# Mutations in a nanobody against the thioredoxin reductase 3 glutaredoxin domain

A histidine on a beta strand marks the site considered here, on the glutaredoxin domain of human thioredoxin reductase 3. Helices, loops and the domain's C-terminal end make up the surrounding surface.

Target sequence: RRHLVGLIERSRVVIFSKSYCPHSTRVKELFSSLGVECNVLELDQVDDGARVQEVLSEITNQKTVPNIFVNKVHVGGCDQTFQAYQSGLLQKLLQEDLAYD

Starting nanobody sequence: EVQLVESGGGLVQPGGSLTLSCAASGFISSRNPMAWYRQAPGKKRELVAGIVLRRITVYMDSVKGRFTISRDNAKNSVYLQMNSLRAEDTAVYYCATTLREGSVAYLFDIENALWGQGTLVTVSS

The predicted pose of the binder on its target:
Amino acid sequence: RRHLVGLIERSRVVIFSKSYCPHSTRVKELFSSLGVECNVLELDQVDDGARVQEVLSEITNQKTVPNIFVNKVHVGGCDQTFQAYQSGLLQKLLQEDLAYD
Amino acid sequence: EVQLVESGGGLVQPGGSLTLSCAASGFISSRNPMAWYRQAPGKKRELVAGIVLRRITVYMDSVKGRFTISRDNAKNSVYLQMNSLRAEDTAVYYCATTLREGSVAYLFDIENALWGQGTLVTVSS
């Protein structure tokens, strides 16, 4: 749990995914098009992946992957990330550390 | 429990202005997102404006430059200043929030939001 929170807090973008998830690819491509490096954790490829996903659900009320954080802010899954991009919110979150003060 | 109460709707002529208010009862953190949605008859409920993380604002393209969302955390209230109103702005306006303050996901997910009962805005000559 503390490791998970630490990763979110020190990373500009964290994507929790599973290696077989096509939605994760769409999100990674979006960030790549913006020139933004992402920390990706493939939950199907880590020893405690199911526990990590359970903790994410407790923190965010989101049980699904991809599960995306930008500068400590939970953005949501693939659809929510694209909606944030289209509205301009994602770009604001990427440029600021003001998200949590 | 948290309840949202909208007010300020009414009949206004095109080009006119209205200010909508939404007061929250119960515990709402300054970090909880607050948003205004609207729904015209026969239309899908759509996001109008949102304020997240105390001060980050977003607007739909059709209202940019005309509407301003603001928040008074001391009064647990959010406001929507609507200027240069048009007939197509006619709708029931809803205030919405979620109690998860570390997330903006619910700004775009109306199924999990907490809603007020709405206030009618009619723009007509």

All structures are computed, and each mutation's effect is inferred from a model's assessment of the interface, not measured. Residues are numbered sequentially along each chain rather than by an antibody scheme, and every mutation is in the binder.

## Thr57 to Asp

The first variant changes Thr57 to Asp in CDR2, the second complementarity-determining loop. The starting design has no reliable placement on the target, so the threonine has no assignable partner.

The mutation is predicted to strengthen binding and is carried forward. Asp57 hydrogen-bonds through its backbone to target Lys92 and forms a salt bridge with it. Pairing these opposite charges plausibly helps locate the loop.

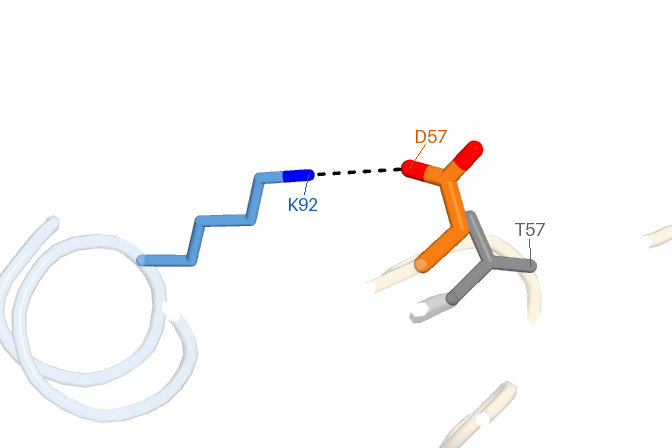
Thr57 to Asp beside target Lys92, with the old side chain in gray, the new one in orange and target residues in blue. The close-ups each come from a single predicted structure, whose polar contacts are dashed; some don't hold up in repeat predictions, and the text doesn't count them.

## Val58 to Gln

Binder Val58, which rests against target Leu89, becomes Gln. The variant ranks far worse than the best design so far and has no dependable binding mode. A longer, polar amide is probably a poor substitute for a compact hydrocarbon next to leucine, and Val58 stays.

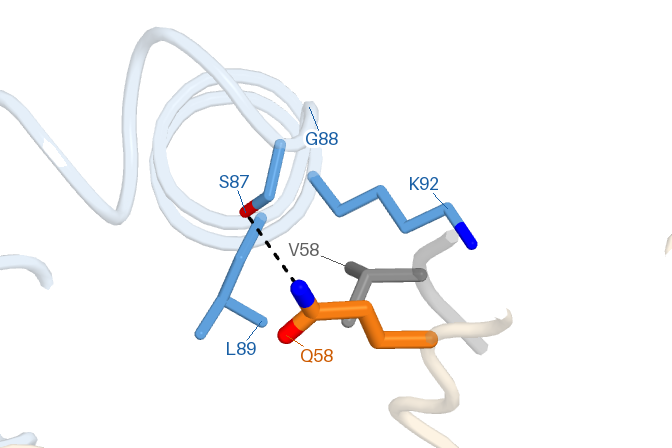
Val58 to Gln, with target Ser87, Gly88, Leu89 and Lys92.

## Arg31 to Asn and Ser103 to Gln

This variant pairs Arg31 to Asn in CDR1 with Ser103 to Gln in CDR3. The arginine only grazes target Asp101, while the serine lies against target His74 and hydrogen-bonds to it.

Predicted binding is reduced, and neither mutation is kept. The binder's position becomes uncertain. Glutamine may be too long to reproduce the serine's hydrogen bond, but either mutation could be responsible.

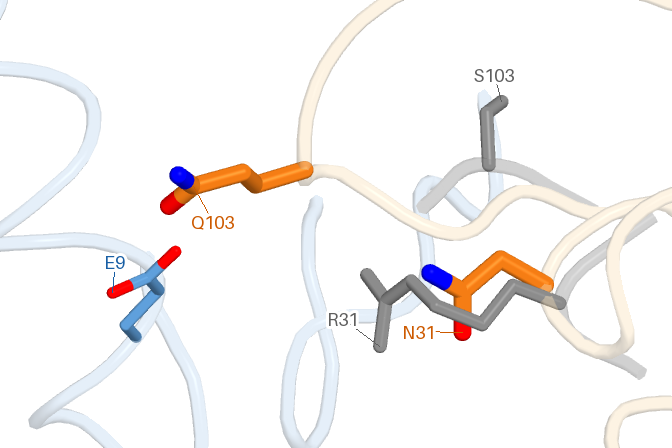
Arg31 to Asn and Ser103 to Gln, with the old binder laid onto the new pose and target Glu9 drawn.

## Asp57 to Thr and Ala105 to Ser

Binder Asp57, the charged partner of target Lys92, reverts to Thr. In CDR3, Ala105, which lightly contacts target His74, Val75, Gly76 and Gln80, becomes Ser.

The pair ranks lower and is dropped. Thr57 keeps the backbone hydrogen bond but not the salt bridge, while Ser105 hydrogen-bonds to the backbone of target Val75 and meets target Gln80. Binder Arg31 and Arg54 gain polar contacts with the target's tail. However, binder Leu53 leaves target Leu98, and binder Gly102 loses its backbone bond to target His74. These losses may outweigh the added polar contacts.

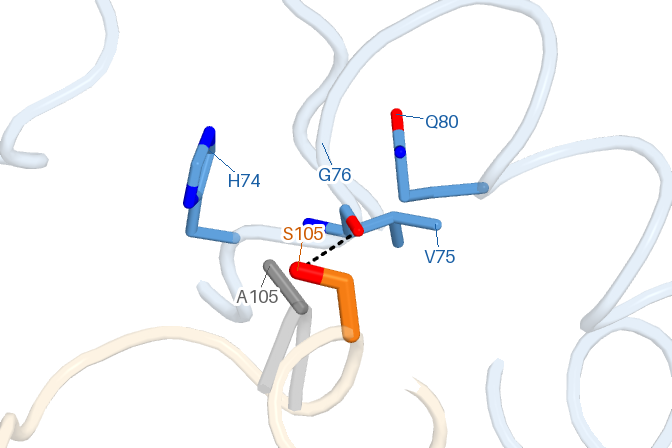
Ala105 to Ser near target His74, Val75, Gly76 and Gln80.

## Arg54 to Lys and Tyr59 to His

Two CDR2 residues change: Arg54, which lies against target Asp101, becomes Lys, and Tyr59, which has no consistent target partner, becomes His.

The combination is computed to be unfavorable and is not retained. No well-defined complex emerges. Although lysine preserves the charge, arginine's broad guanidinium group may matter, or the tyrosine may support the binder's own structure.

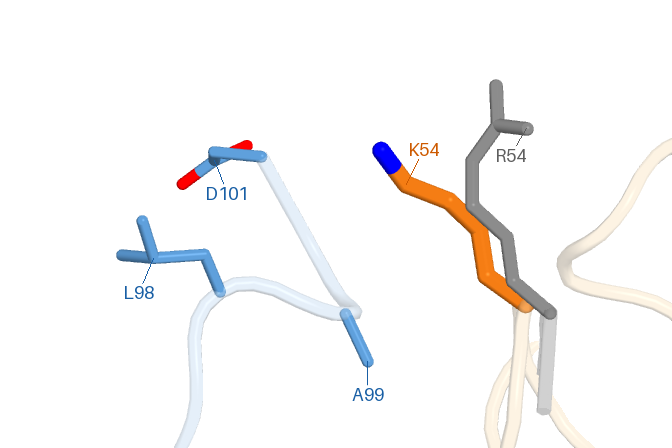
Arg54 to Lys, with target Leu98, Ala99 and Asp101.

## Tyr59 to Ser and Phe108 to Met

Tyr59 to Ser accompanies Phe108 to Met in CDR3. The tyrosine makes no steady contact, whereas the phenylalanine covers target Gln80, Gln83, Ala84 and Leu89.

This variant ranks far lower, lacks a reliable pose and is set aside. Flexible methionine may cover this helical patch less well than a rigid ring. Tyr59 is also replaced in the preceding variant, however, so its loss could contribute.

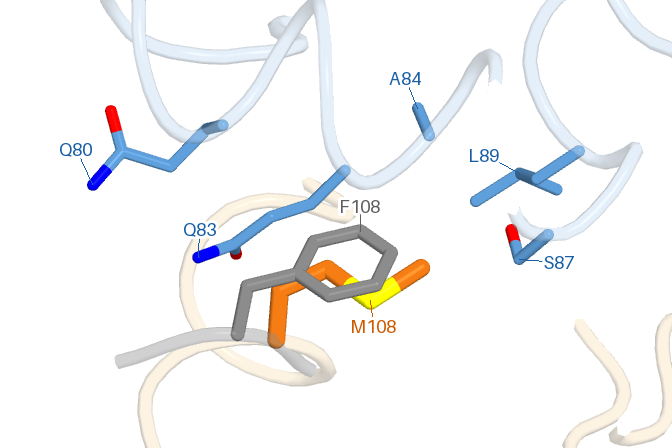
Phe108 to Met among target Gln80, Gln83, Ala84, Ser87 and Leu89.

## Leu53 to Arg and Gly102 to Leu

In CDR2, Leu53, which contacts target Leu98, becomes Arg. In CDR3, Gly102, whose backbone hydrogen-bonds to that of target His74, becomes Leu.

Predicted binding is essentially unchanged, so the best design so far stands. Arg53 hydrogen-bonds to the backbones of target Leu98, Ala99 and Tyr100 and lies along target Tyr100 and Asp101. Leu102 preserves the backbone bond. Further contacts appear, including a salt bridge from binder Arg31 to target Asp101. The contacts alone do not explain why these gains bring no advantage.

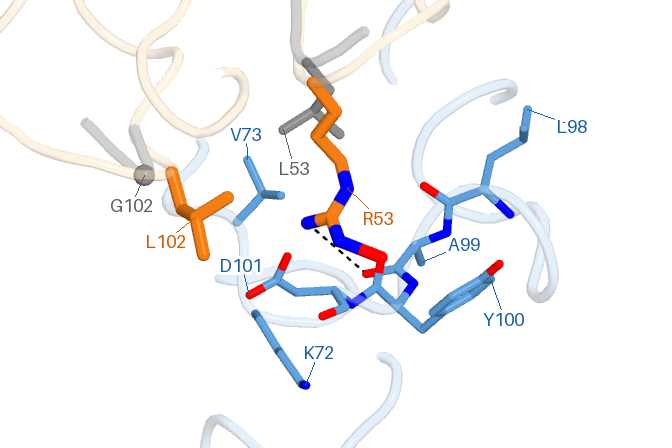
Leu53 to Arg and Gly102 to Leu, with target Lys72, Val73 and Leu98 through Asp101.

## Ser103 to His

Binder Ser103, the hydrogen-bonding neighbor of target His74, changes alone to His. The variant ranks about the same and is not adopted.

The binder shifts, leaving His103 in faint contact with target Arg2 and Glu9. Binder Gly102 and Val104 lose their backbone bonds to target His74, while binder Ser30 gains hydrogen bonds to target Asp101. The even result seems to reflect a trade of contacts, so it does not show that histidine fits the serine's place.

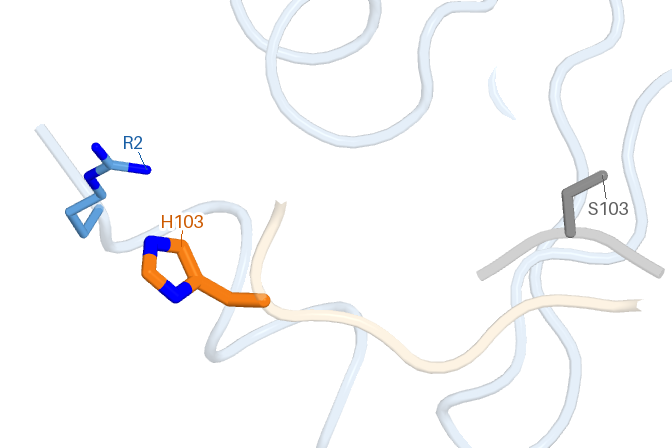
Ser103 to His, with the old binder superposed on the new pose and target Arg2 drawn.

## Val58 to Ser

Val58 to Ser places a small hydroxyl side chain where the binder meets target Leu89. The mutation is predicted to weaken binding greatly, and valine remains. The binder cannot be placed with confidence. Since both a longer and a smaller polar residue fare badly, the position appears to need nonpolar character or valine's branched shape.

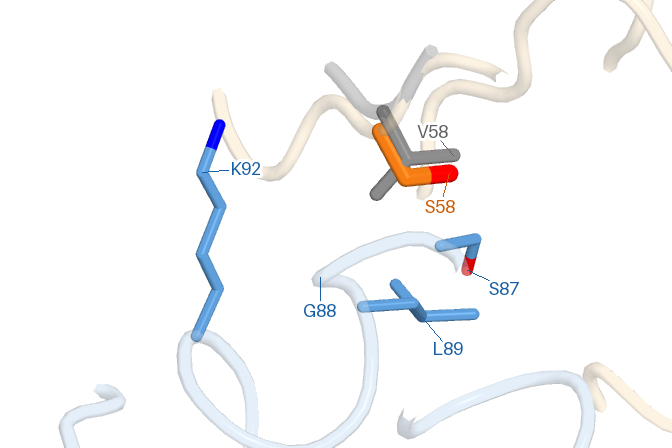
Val58 to Ser beside target Ser87, Gly88, Leu89 and Lys92.

## Arg54 to Ser and Asp57 to Thr

Arg54 to Ser shortens the side chain touching target Asp101, and Asp57 to Thr neutralizes the partner of target Lys92.

The variant ranks worse and is discarded. Its pose is unresolved. Removing two charges that complement the target may be the cause, though their separate effects cannot be read from this pair.

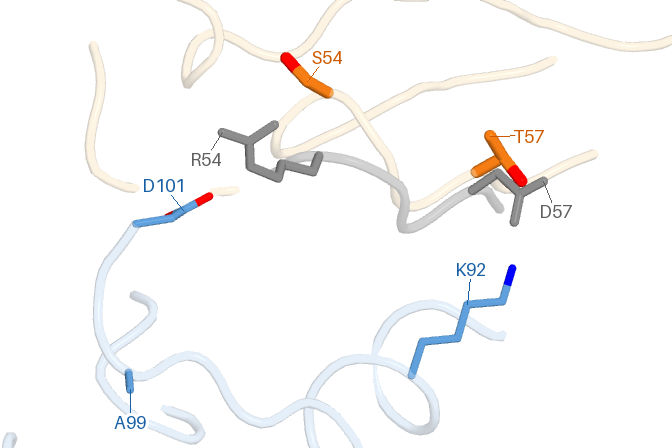
Asp57 to Thr and Arg54 to Ser, with target Lys92, Ala99 and Asp101.

## Ile56 to Trp and Asp57 to Trp

Adjacent CDR2 residues both become Trp: Ile56, which nestles against target Lys92 and Leu98, and Asp57, which bonds to the same lysine.

Predicted binding is sharply reduced, and neither mutation is kept. No credible arrangement remains. Two bulky indoles may crowd this surface, and the salt bridge is no longer possible.

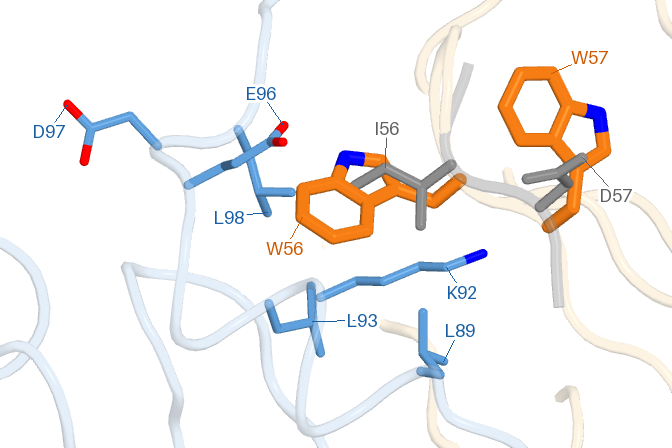
Ile56 to Trp and Asp57 to Trp near target Leu89, Lys92, Leu93 and Glu96 through Leu98.

## Asp57 to Thr and Gly102 to Leu

Asp57 to Thr now accompanies Gly102 to Leu. Beforehand, the aspartate has a salt bridge and a backbone hydrogen bond with target Lys92, and the glycine pairs with the backbone of target His74.

The variant ranks far higher and becomes the best design so far. Both backbone bonds persist, and Leu102 adds nonpolar contact with target Val73. The salt bridge is evidently dispensable in this setting.

Because Thr57 restores the original residue, this design differs from the start only by Leu102, which therefore accounts for the gain over the start. Leucine may help by covering the target strand and by restricting a loop that glycine leaves flexible. Context matters, since the same leucine brings no gain alongside Arg53 and Asp57.

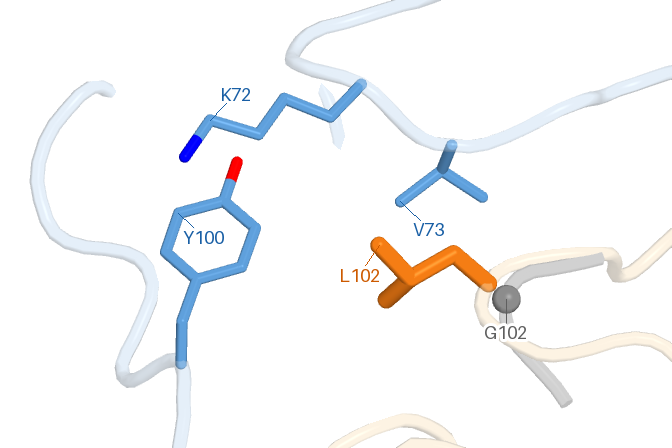
Gly102 to Leu, with target Lys72, Val73 and Tyr100.

## Arg100 to Leu and Ala113 to Leu

Arg100 and Ala113, both in CDR3, become Leu. The arginine hydrogen-bonds to the backbone of target Ile59 and leans on target Thr60 and Asn61, while the alanine has no regular target contact.

The pair is computed to be favorable, and both mutations are carried forward. Leu100 only brushes those three residues, and Leu113 finds no steady partner. Elsewhere, binder Tyr106 gains hydrogen bonds to the backbones of target Thr60 and Asn61, and binder Ser103 settles against target His74. Binder Leu102 and Phe108 lose their packing with target Val73 and Gln80, respectively. The benefit may come from an adjustment of the whole loop and cannot be assigned to either mutation.

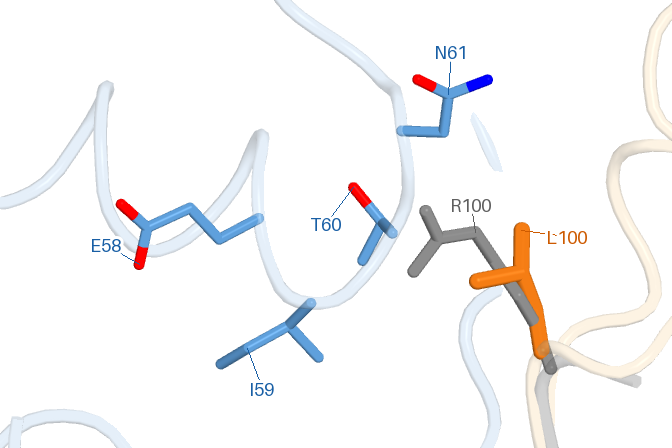
Arg100 to Leu beside target Glu58, Ile59, Thr60 and Asn61.

## Tyr106 to Thr

Binder Tyr106, now bonded to the backbones of target Thr60 and Asn61, changes to Thr. The mutation is predicted to weaken binding, so tyrosine stays.

Thr106 makes no lasting target contact. It also carries a hydroxyl but is probably too short to reach the same backbone. Added packing by binder Leu100 and Phe108 apparently does not compensate.

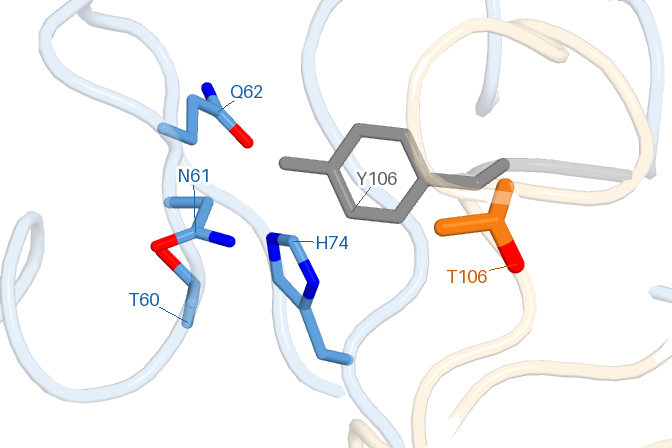
Tyr106 to Thr, with target Thr60, Asn61, Gln62 and His74.

## Leu53 to Lys and Phe108 to Lys

Binder Leu53, which now touches target Leu98 and Tyr100, becomes Lys. So does binder Phe108, which sits on target Gln83, Ala84 and Leu89.

The variant ranks far worse and is not kept. It has no trustworthy pose, plausibly because charges enter two largely nonpolar contacts. Position 53 accepts arginine in an earlier pair, which casts more suspicion on Lys108 without isolating it.

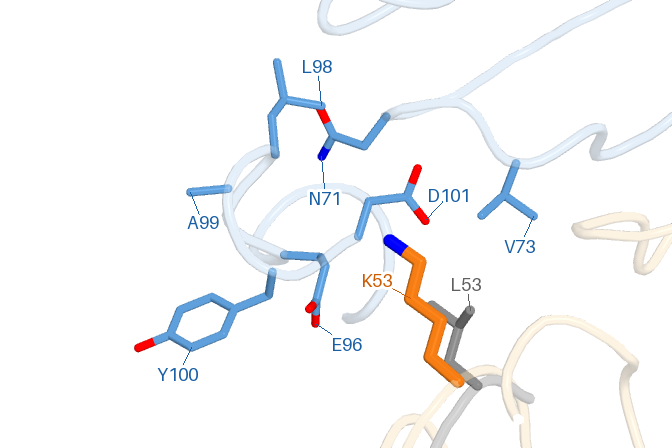
Leu53 to Lys among target Asn71, Val73, Glu96 and Leu98 through Asp101.

## The design with Arg100, Gly102 and Ala113 to Leu

The best design overall carries Arg100 to Leu, Gly102 to Leu and Ala113 to Leu, with Thr57 restored. It ranks far better than the start, and its interface is predicted with confidence.

Final sequence: EVQLVESGGGLVQPGGSLTLSCAASGFISSRNPMAWYRQAPGKKRELVAGIVLRRITVYMDSVKGRFTISRDNAKNSVYLQMNSLRAEDTAVYYCATTLLELSVAYLFDIENLLWGQGTLVTVSS

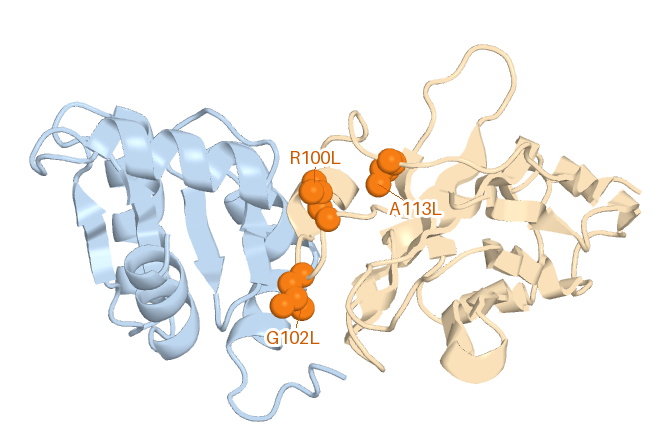
The final complex, with the target in pale blue, the binder in pale orange and side chains that differ from the start as orange spheres.

## What the target wants from a binder

The predictions favor a CDR3 that pairs with the backbone of target His74 through binder positions 102 and 104. Leucine is preferred to glycine at 102, at least alongside Thr57. Binder Ser103 adds a hydrogen bond to the histidine, and binder Val104 covers target Val73 and Leu89. Around this core, the predictions favor tyrosine's reach at 106, toward the backbone of target Thr60 and Asn61, and leucines at 100 and 113 taken together. Phenylalanine at 108 appears to suit target Gln83, Ala84 and Leu89, though the evidence comes from paired mutations.

In CDR2, the favored design sets nonpolar Leu53 and Ile56 against target Leu98, Arg54 along the target's tail, and Val58 by target Ser87. Position 57 bonds to target Lys92 through its backbone and need not be charged.

The predictions argue most directly against polar residues at 58 and a short side chain at 106. Paired mutations also caution against tryptophans at 56 and 57, methionine or lysine at 108, and replacing Arg54 or Tyr59. Extra polar contacts with the target's tail do not by themselves ensure better predicted binding.